Designing a minibinder for a bacterial cytidine deaminase

The target is cytidine deaminase from Bacteria candidate phyla, possibly a single domain of it.

Target sequence: MVTDLELKYLIEKAKLARENAFVPRSSHKVGACILTEDGEYFEGCNVESIISGLGTCAERAAIDHAVIHGKYNFKALVSFDAKINFPCGACLQYLLEFYQVSEKEITIISADMEGNIKTNSLFELQPHGYLTENNLDSLKSYKDKM

Starting binder sequence: GGGKAIKTLEDAREAIKRQAPNLSDKEVEETVKYIKENAFKELSKDAGLASVFIEYVKNGYSPEEAFEKAKKLAEEDN

Co-folded model of the target and the binder:
Amino acid sequence: MVTDLELKYLIEKAKLARENAFVPRSSHKVGACILTEDGEYFEGCNVESIISGLGTCAERAAIDHAVIHGKYNFKALVSFDAKINFPCGACLQYLLEFYQVSEKEITIISADMEGNIKTNSLFELQPHGYLTENNLDSLKSYKDKM
Amino acid sequence: GGGKAIKTLEDAREAIKRQAPNLSDKEVEETVKYIKENAFKELSKDAGLASVFIEYVKNGYSPEEAFEKAKKLAEEDN
Repeated sequence: MVTDLELKYLIEKAKLARENAFVPRSSHKVGACILTEDGEYFEGCNVESIISGLGTCAERAAIDHAVIHGKYNFKALVSFDAKINFPCGACLQYLLEFYQVSEKEITIISADMEGNIKTNSLFELQPHGYLTENNLDSLKSYKDKM
Repeated sequence: GGGKAIKTLEDAREAIKRQAPNLSDKEVEETVKYIKENAFKELSKDAGLASVFIEYVKNGYSPEEAFEKAKKLAEEDN
């Protein structure tokens, strides 16, 4: 369960990361920060491309940031935007695969510039997400790696 | 909170090295010394506070600044 201090820091990191967003197409900045089960923080921001399909969302960037440091077990993710907004379906589906790794619920938190906060479980936001039985043993082998 | 409780100064050193790999050995030891002299009682009781303290050190704050920032954040209402 995410503590109040962990939540405050997640929001702080996501808000700071948002300021570095690369958004030449939309000017719409989003920041994110993911908290691992072992207490580490990895932020991301959205990175757009002039070439459609090459961009990445803030949430995906935060997850990949954690993965390049060998972290595969996630406790919570914060998205920070001008107004409350939720991770896109692609990012939620990506998190669902990591849920199959850890077998632990991931808390999804949306926060905004006005101080509003909304908390959901991953399953509340993606109740019809794809759950694979193929390669499940391979996914679960990452549970013990961090 | 995540992570392992800091029960000894060696626990603190290991947590700093794991969480803030950008710190030199000198910076790690300076941080451990600060903890021993100023913060051990608080950090040993609160794994979340310890984790946020180390995050601020990782981000470039001195140990004194990091401890004050972590305590201030813990005291704020949302």

All structures and outcomes here are predicted by a model, and none has been checked by experiment.

Design 1. What does L73→Y do in the binder's fourth helix? Prediction: The design is far less likely to bind, by the model. L73 rests against target L5, K8 and Y9, and its backbone hydrogen-bonds to K8. With tyrosine, the binder cannot be placed reliably, perhaps because the ring is too bulky. The starting design remains the best design so far.

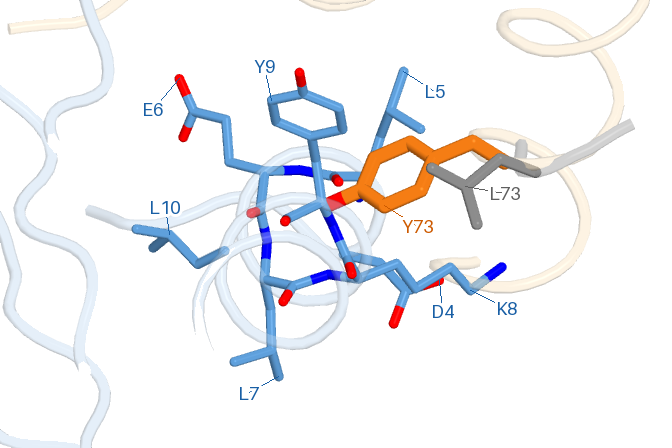
L73→Y overlaid on the earlier pose near target L5, K8 and Y9, with the old side chain gray, the new one orange and target residues blue. The close-ups each come from a single predicted structure, whose polar contacts are dashed; the text follows the consensus of the predictions, so the two can differ.

Design 2. How does N59→D, in the third helix, affect the complex? Prediction: It is expected to stabilize it. Aspartate keeps asparagine's hydrogen bond to target Y9 and adds a salt bridge with K13. The two side chains are nearly the same shape, so the new negative charge probably explains the gain. This becomes the best design so far.

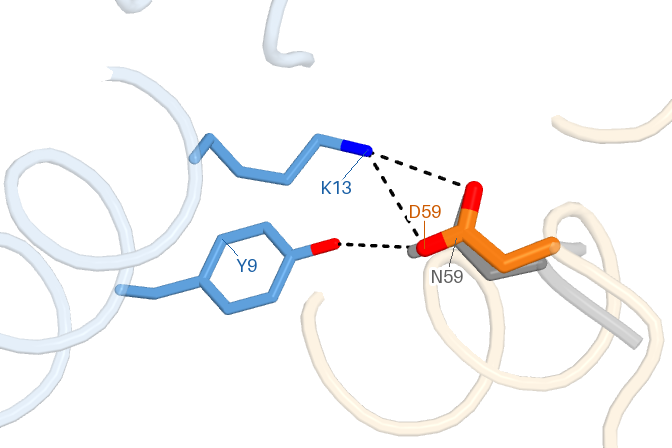
N59→D with target Y9 and K13.

Design 3. What follows from A74→T in the fourth helix? Prediction: The modelled complex is strongly destabilized. A74 lies against target L5, whereas the threonine design has no dependable pose. A branched, polar side chain may fit poorly against that leucine, and threonine also suits helices less well. Alanine stays.

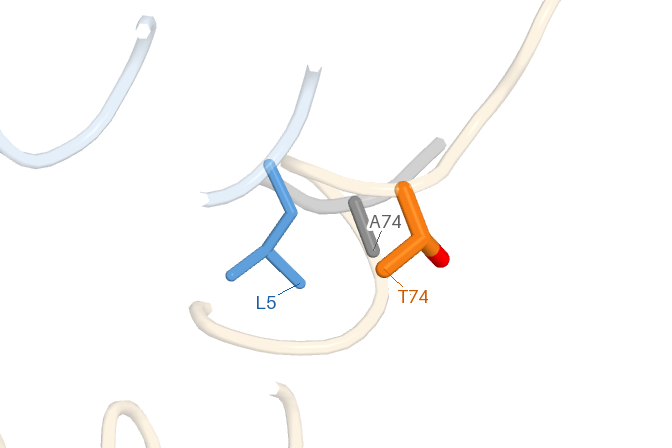
A74→T with target L5.

Design 4. How does Q19→L fare in the first helix? Prediction: Binding is less likely, by the model. Both side chains touch target E40, but two hydrogen bonds disappear elsewhere: from the backbone of binder G2 to target E6, and from binder S51 to the backbone of target G39. Leucine may be a poorer neighbor for a carboxylate and shift the binder slightly. Q19 is retained.

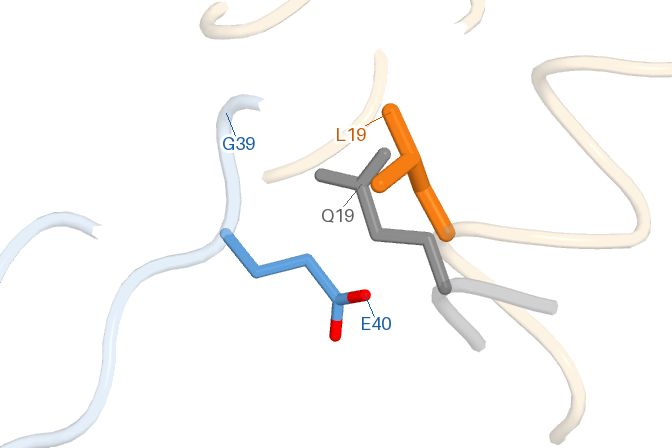
Q19→L with target G39 and E40.

Design 5. What happens with E55→F in the third helix? Prediction: The replacement destabilizes the computed complex. E55 lies against target Y9 and Y41, while phenylalanine meets K13, L16 and E43, with the binder in a different pose. The ring apparently does not settle beside the two tyrosines, and the replacement is dropped.

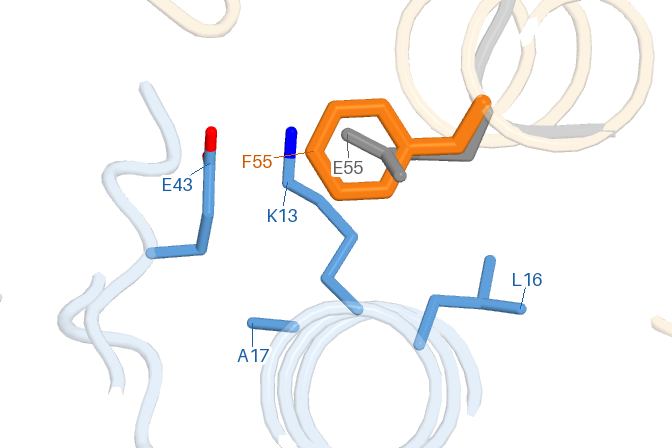
E55→F with target K13, L16 and E43, the old binder overlaid on the new pose.

Design 6. What is the effect of G1→A, at the binder's N terminus? Prediction: The modelled chance of binding hardly changes. Glycine grazes target T3, E6 and K75, and alanine only brushes E37. Binder G2 loses its backbone hydrogen bond to E6, while binder Y56 gains contact with target E12. This end of the chain seems to contribute little, and G1 stays.

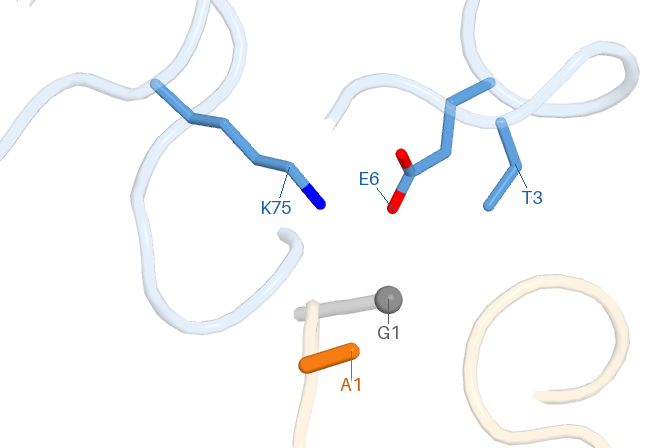
G1→A with target T3, E6 and K75.

Design 7. How does the complex respond to E55→D? Prediction: It is greatly stabilized in the model. Aspartate keeps glutamate's contacts with target Y9 and Y41, and adds a hydrogen bond to Y9 and a salt bridge with K13. Binder D59 gives up its own hydrogen bond to Y9. One methylene shorter, the side chain seems to hold its carboxylate where it can serve both partners, which phenylalanine cannot do. The best design so far now carries N59→D + E55→D.

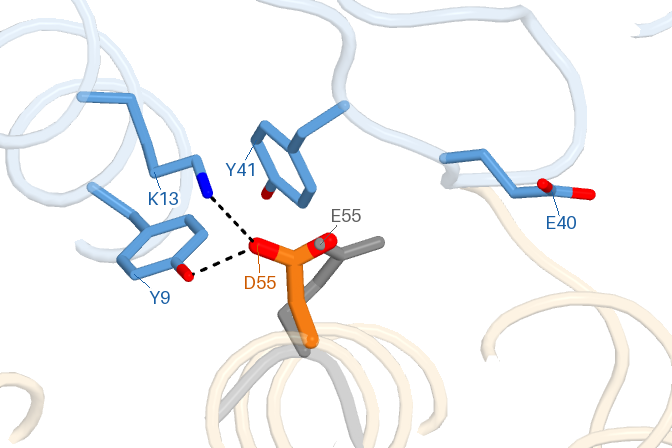
E55→D with target Y9, K13 and Y41.

Design 8. What does Y56→L bring to the third helix? Prediction: The design is about as likely to bind, by the model. Leucine still touches target Y9 but lacks tyrosine's hydrogen bond to E12, which instead forms a salt bridge with binder K69. Binder D59 also comes near the like-charged target E43, and binder N78 loses its hydrogen bond to target D4. The gains and losses may cancel. Y56 is kept.

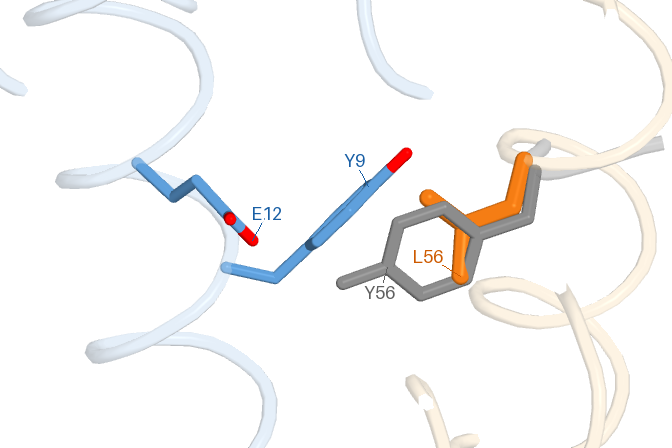
Y56→L with target Y9 and E12.

Design 9. What comes of E76→K, in the binder's C-terminal loop? Prediction: Computed stability is essentially unchanged. The backbone of E76 hydrogen-bonds to target K8, whereas lysine makes no lasting contact. Neighboring D77 forms a salt bridge with K8, and N78 lets go of target D4. The tail seems able to trade one polar contact for another. The replacement is not adopted.

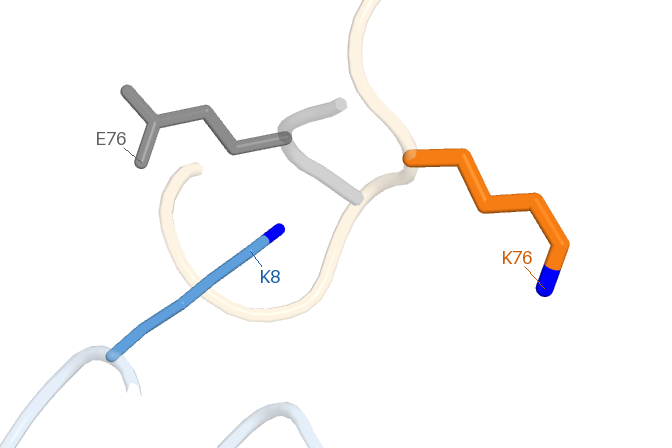
E76→K with target K8.

Design 10. How does G48→A play out in the third helix? Prediction: The model makes this design more likely to bind. Glycine only skims target L5, while alanine rests against E6. The added methyl group plausibly fills a small gap, and alanine may also steady the helix. G48→A joins the two aspartates in the best design so far.

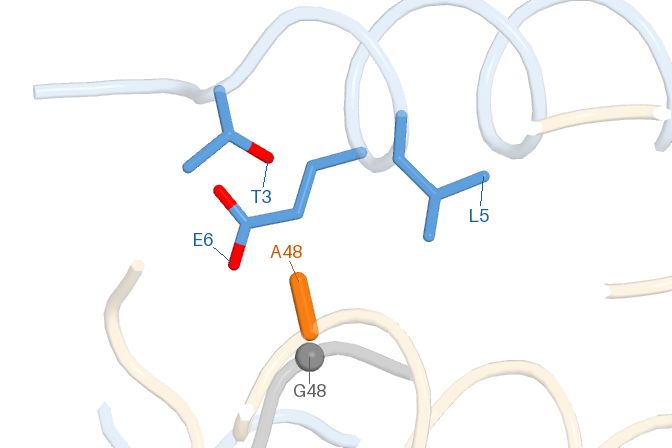
G48→A with target T3, L5 and E6.

Design 11. What does A15→R do in the first helix? Prediction: It neither stabilizes nor destabilizes the modelled complex appreciably. Alanine has no steady contact with the target, and arginine just reaches D38. The charges are complementary, but so glancing an encounter seems to add little. A15 stays.

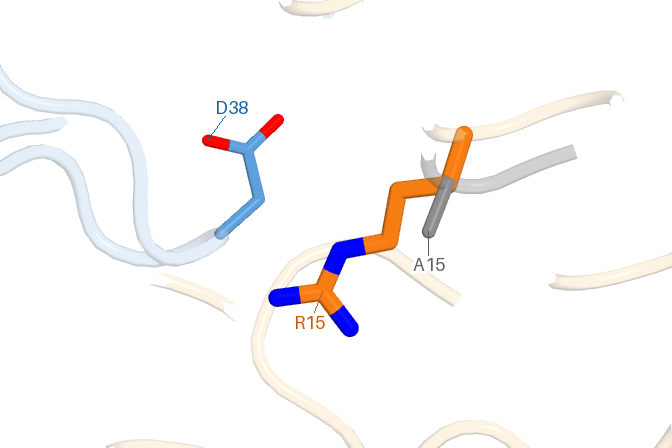
A15→R with target D38.

Design 12. What about A5→K, in the binder's N-terminal loop? Prediction: Binding is about as likely as before, by the model. Neither residue holds a contact with the target, so the added charge has no evident partner there. Alanine is retained.

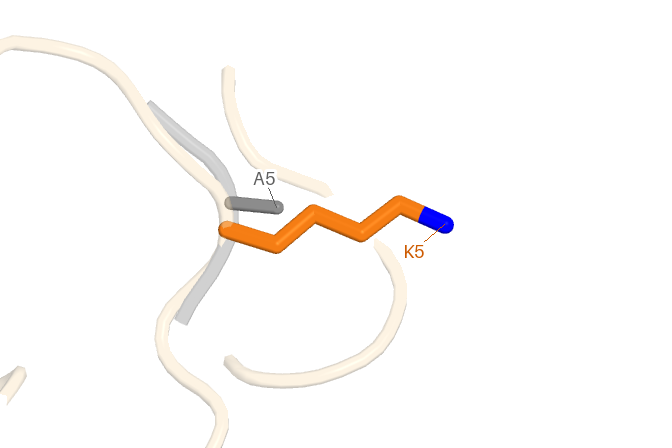
A5→K, with no target residue close enough to be drawn.

Design 13. How does K69→R fare in the fourth helix? Prediction: The computed complex is about equally stable. Although K69 reaches target E12 in design 8, here neither lysine nor arginine engages the target consistently. The best design so far is unchanged.

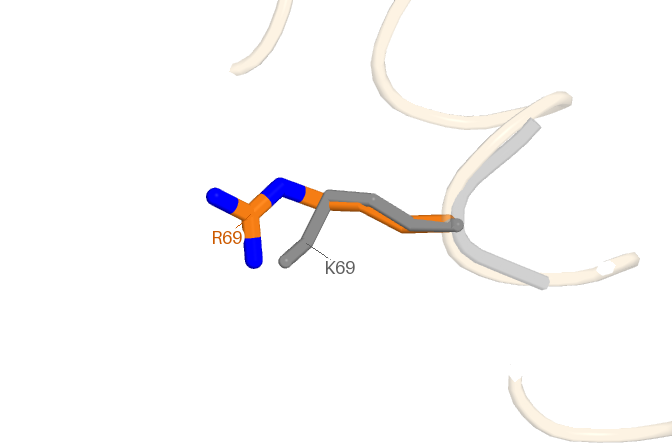
K69→R, with no target residue within drawing range.

Design 14. What is the result of E64→K, also in the fourth helix? Prediction: The model sees no real shift in the likelihood of binding. The position makes no steady target contact with either residue, which probably explains why reversing its charge is tolerated. E64 stays.

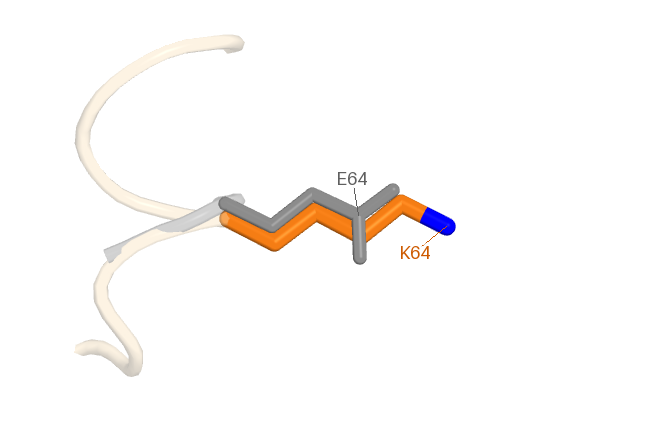
E64→K, with no target residue near enough to show.

Design 15. What happens with N22→R, in the loop after the first helix? Prediction: Modelled stability stays about level. Asparagine has no persistent partner on the target, and arginine finds none despite its longer reach. The replacement is set aside.

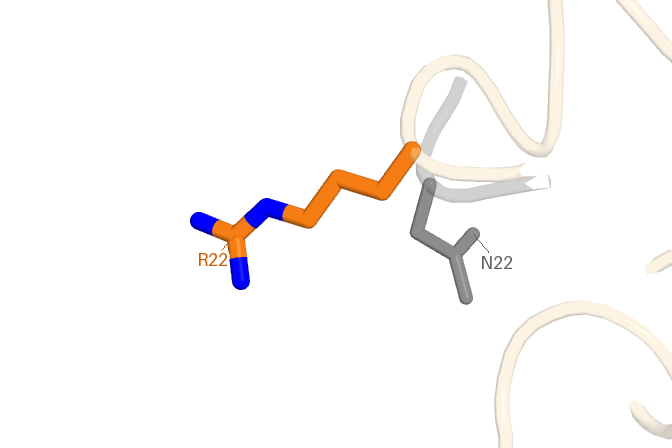
N22→R, with no target residue close enough to appear.

Design 16. How does V52→F, in the third helix, affect binding? Prediction: It becomes far less likely, by the model. Valine nestles among target L5, Y9 and Y41, and with phenylalanine no trustworthy pose emerges. The space between those three side chains is probably too small for a ring. Valine stays.

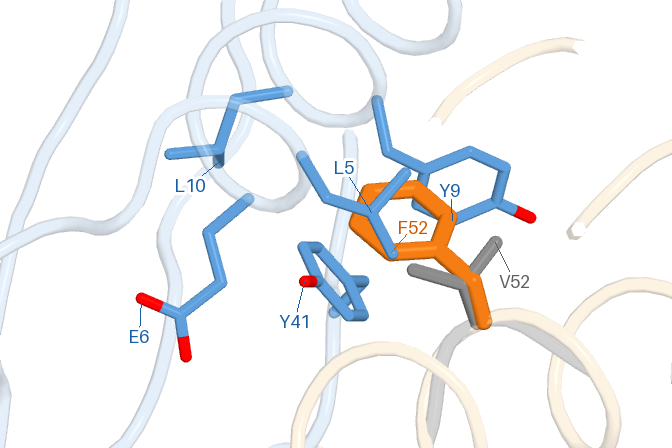
V52→F overlaid on the earlier pose, with target L5, Y9 and Y41.

Design 17. And what does V52→L do? Prediction: It sharply destabilizes the computed complex. Leucine touches the same target residues as valine, L5, Y9 and Y41, so the contacts alone do not explain the loss. Together with design 16, it suggests a snug site where even one extra carbon, or different branching, is costly. V52 is kept again.

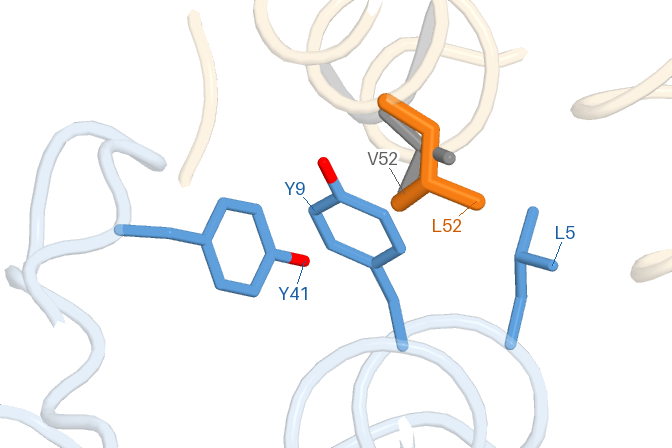
V52→L with target L5, Y9 and Y41.

Design 18. What follows from L73→K? Prediction: The design is much less likely to bind, by the model. Leucine's contacts with target L5, K8 and Y9 give way to an uncertain placement of the whole binder. Lysine would bring a charge into a largely nonpolar contact, beside the positive K8, which may account for the result. Leucine stays.

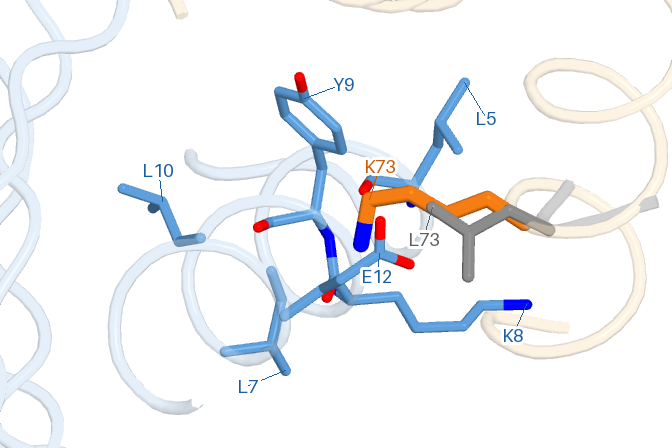
L73→K overlaid on the earlier pose, with target L5, K8 and Y9.

Design 19. How does L73→I compare? Prediction: It destabilizes the modelled complex, though less than tyrosine or lysine does. Isoleucine still meets target L5, K8 and Y9, but the backbone hydrogen bond to K8 is gone. Since the two residues are isomers, shape seems to matter here as well as size and nonpolar character. The replacement is not kept.

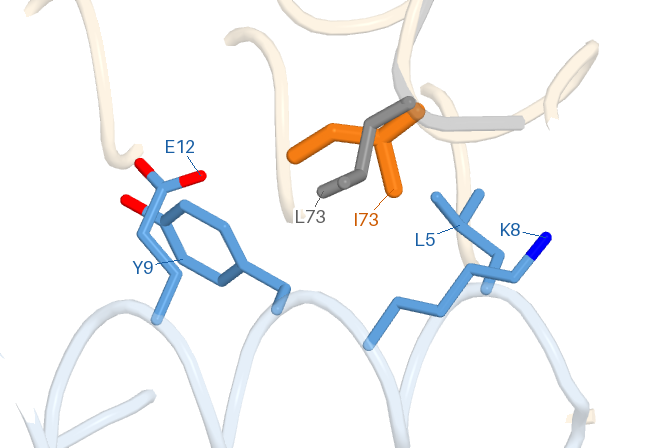
L73→I with target L5, K8 and Y9.

The best design overall is design 10, with G48→A + E55→D + N59→D. By the model, it is far more likely to bind than the starting design, and its interface is predicted with confidence.

Final binder sequence: GGGKAIKTLEDAREAIKRQAPNLSDKEVEETVKYIKENAFKELSKDAALASVFIDYVKDGYSPEEAFEKAKKLAEEDN

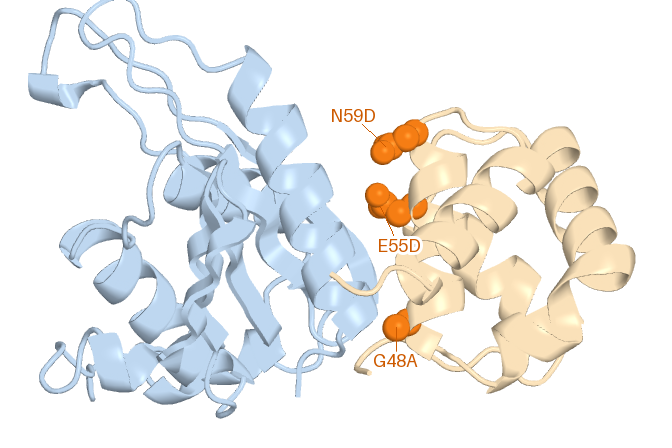
The final complex, with the target pale blue, the binder pale orange and the side chains that differ from the start as orange spheres.

What does this target want from a binder? The predictions favor closely fitted nonpolar side chains around target L5 and Y9, supplied by the binder's third and fourth helices: valine at 52, leucine at 73 and alanine at 74, with L49 alongside. At position 48, alanine against target E6 is preferred to glycine. Next to this patch, they favor aspartates at 55 and 59, both pairing with target K13, with D55 also hydrogen-bonding to Y9.

At the rim, glutamine at binder position 19 is preferred to leucine beside target E40, while position 56 accepts tyrosine or leucine against Y9. Binder R18 forms salt bridges with target D38 and E40 in the final model, but no design tests its contribution.

The predictions argue against larger side chains at 52 and 74, a ring at 55, and a ring, a positive charge or even isoleucine at 73. Adding positive charge where it finds no steady partner on the target brings no predicted gain.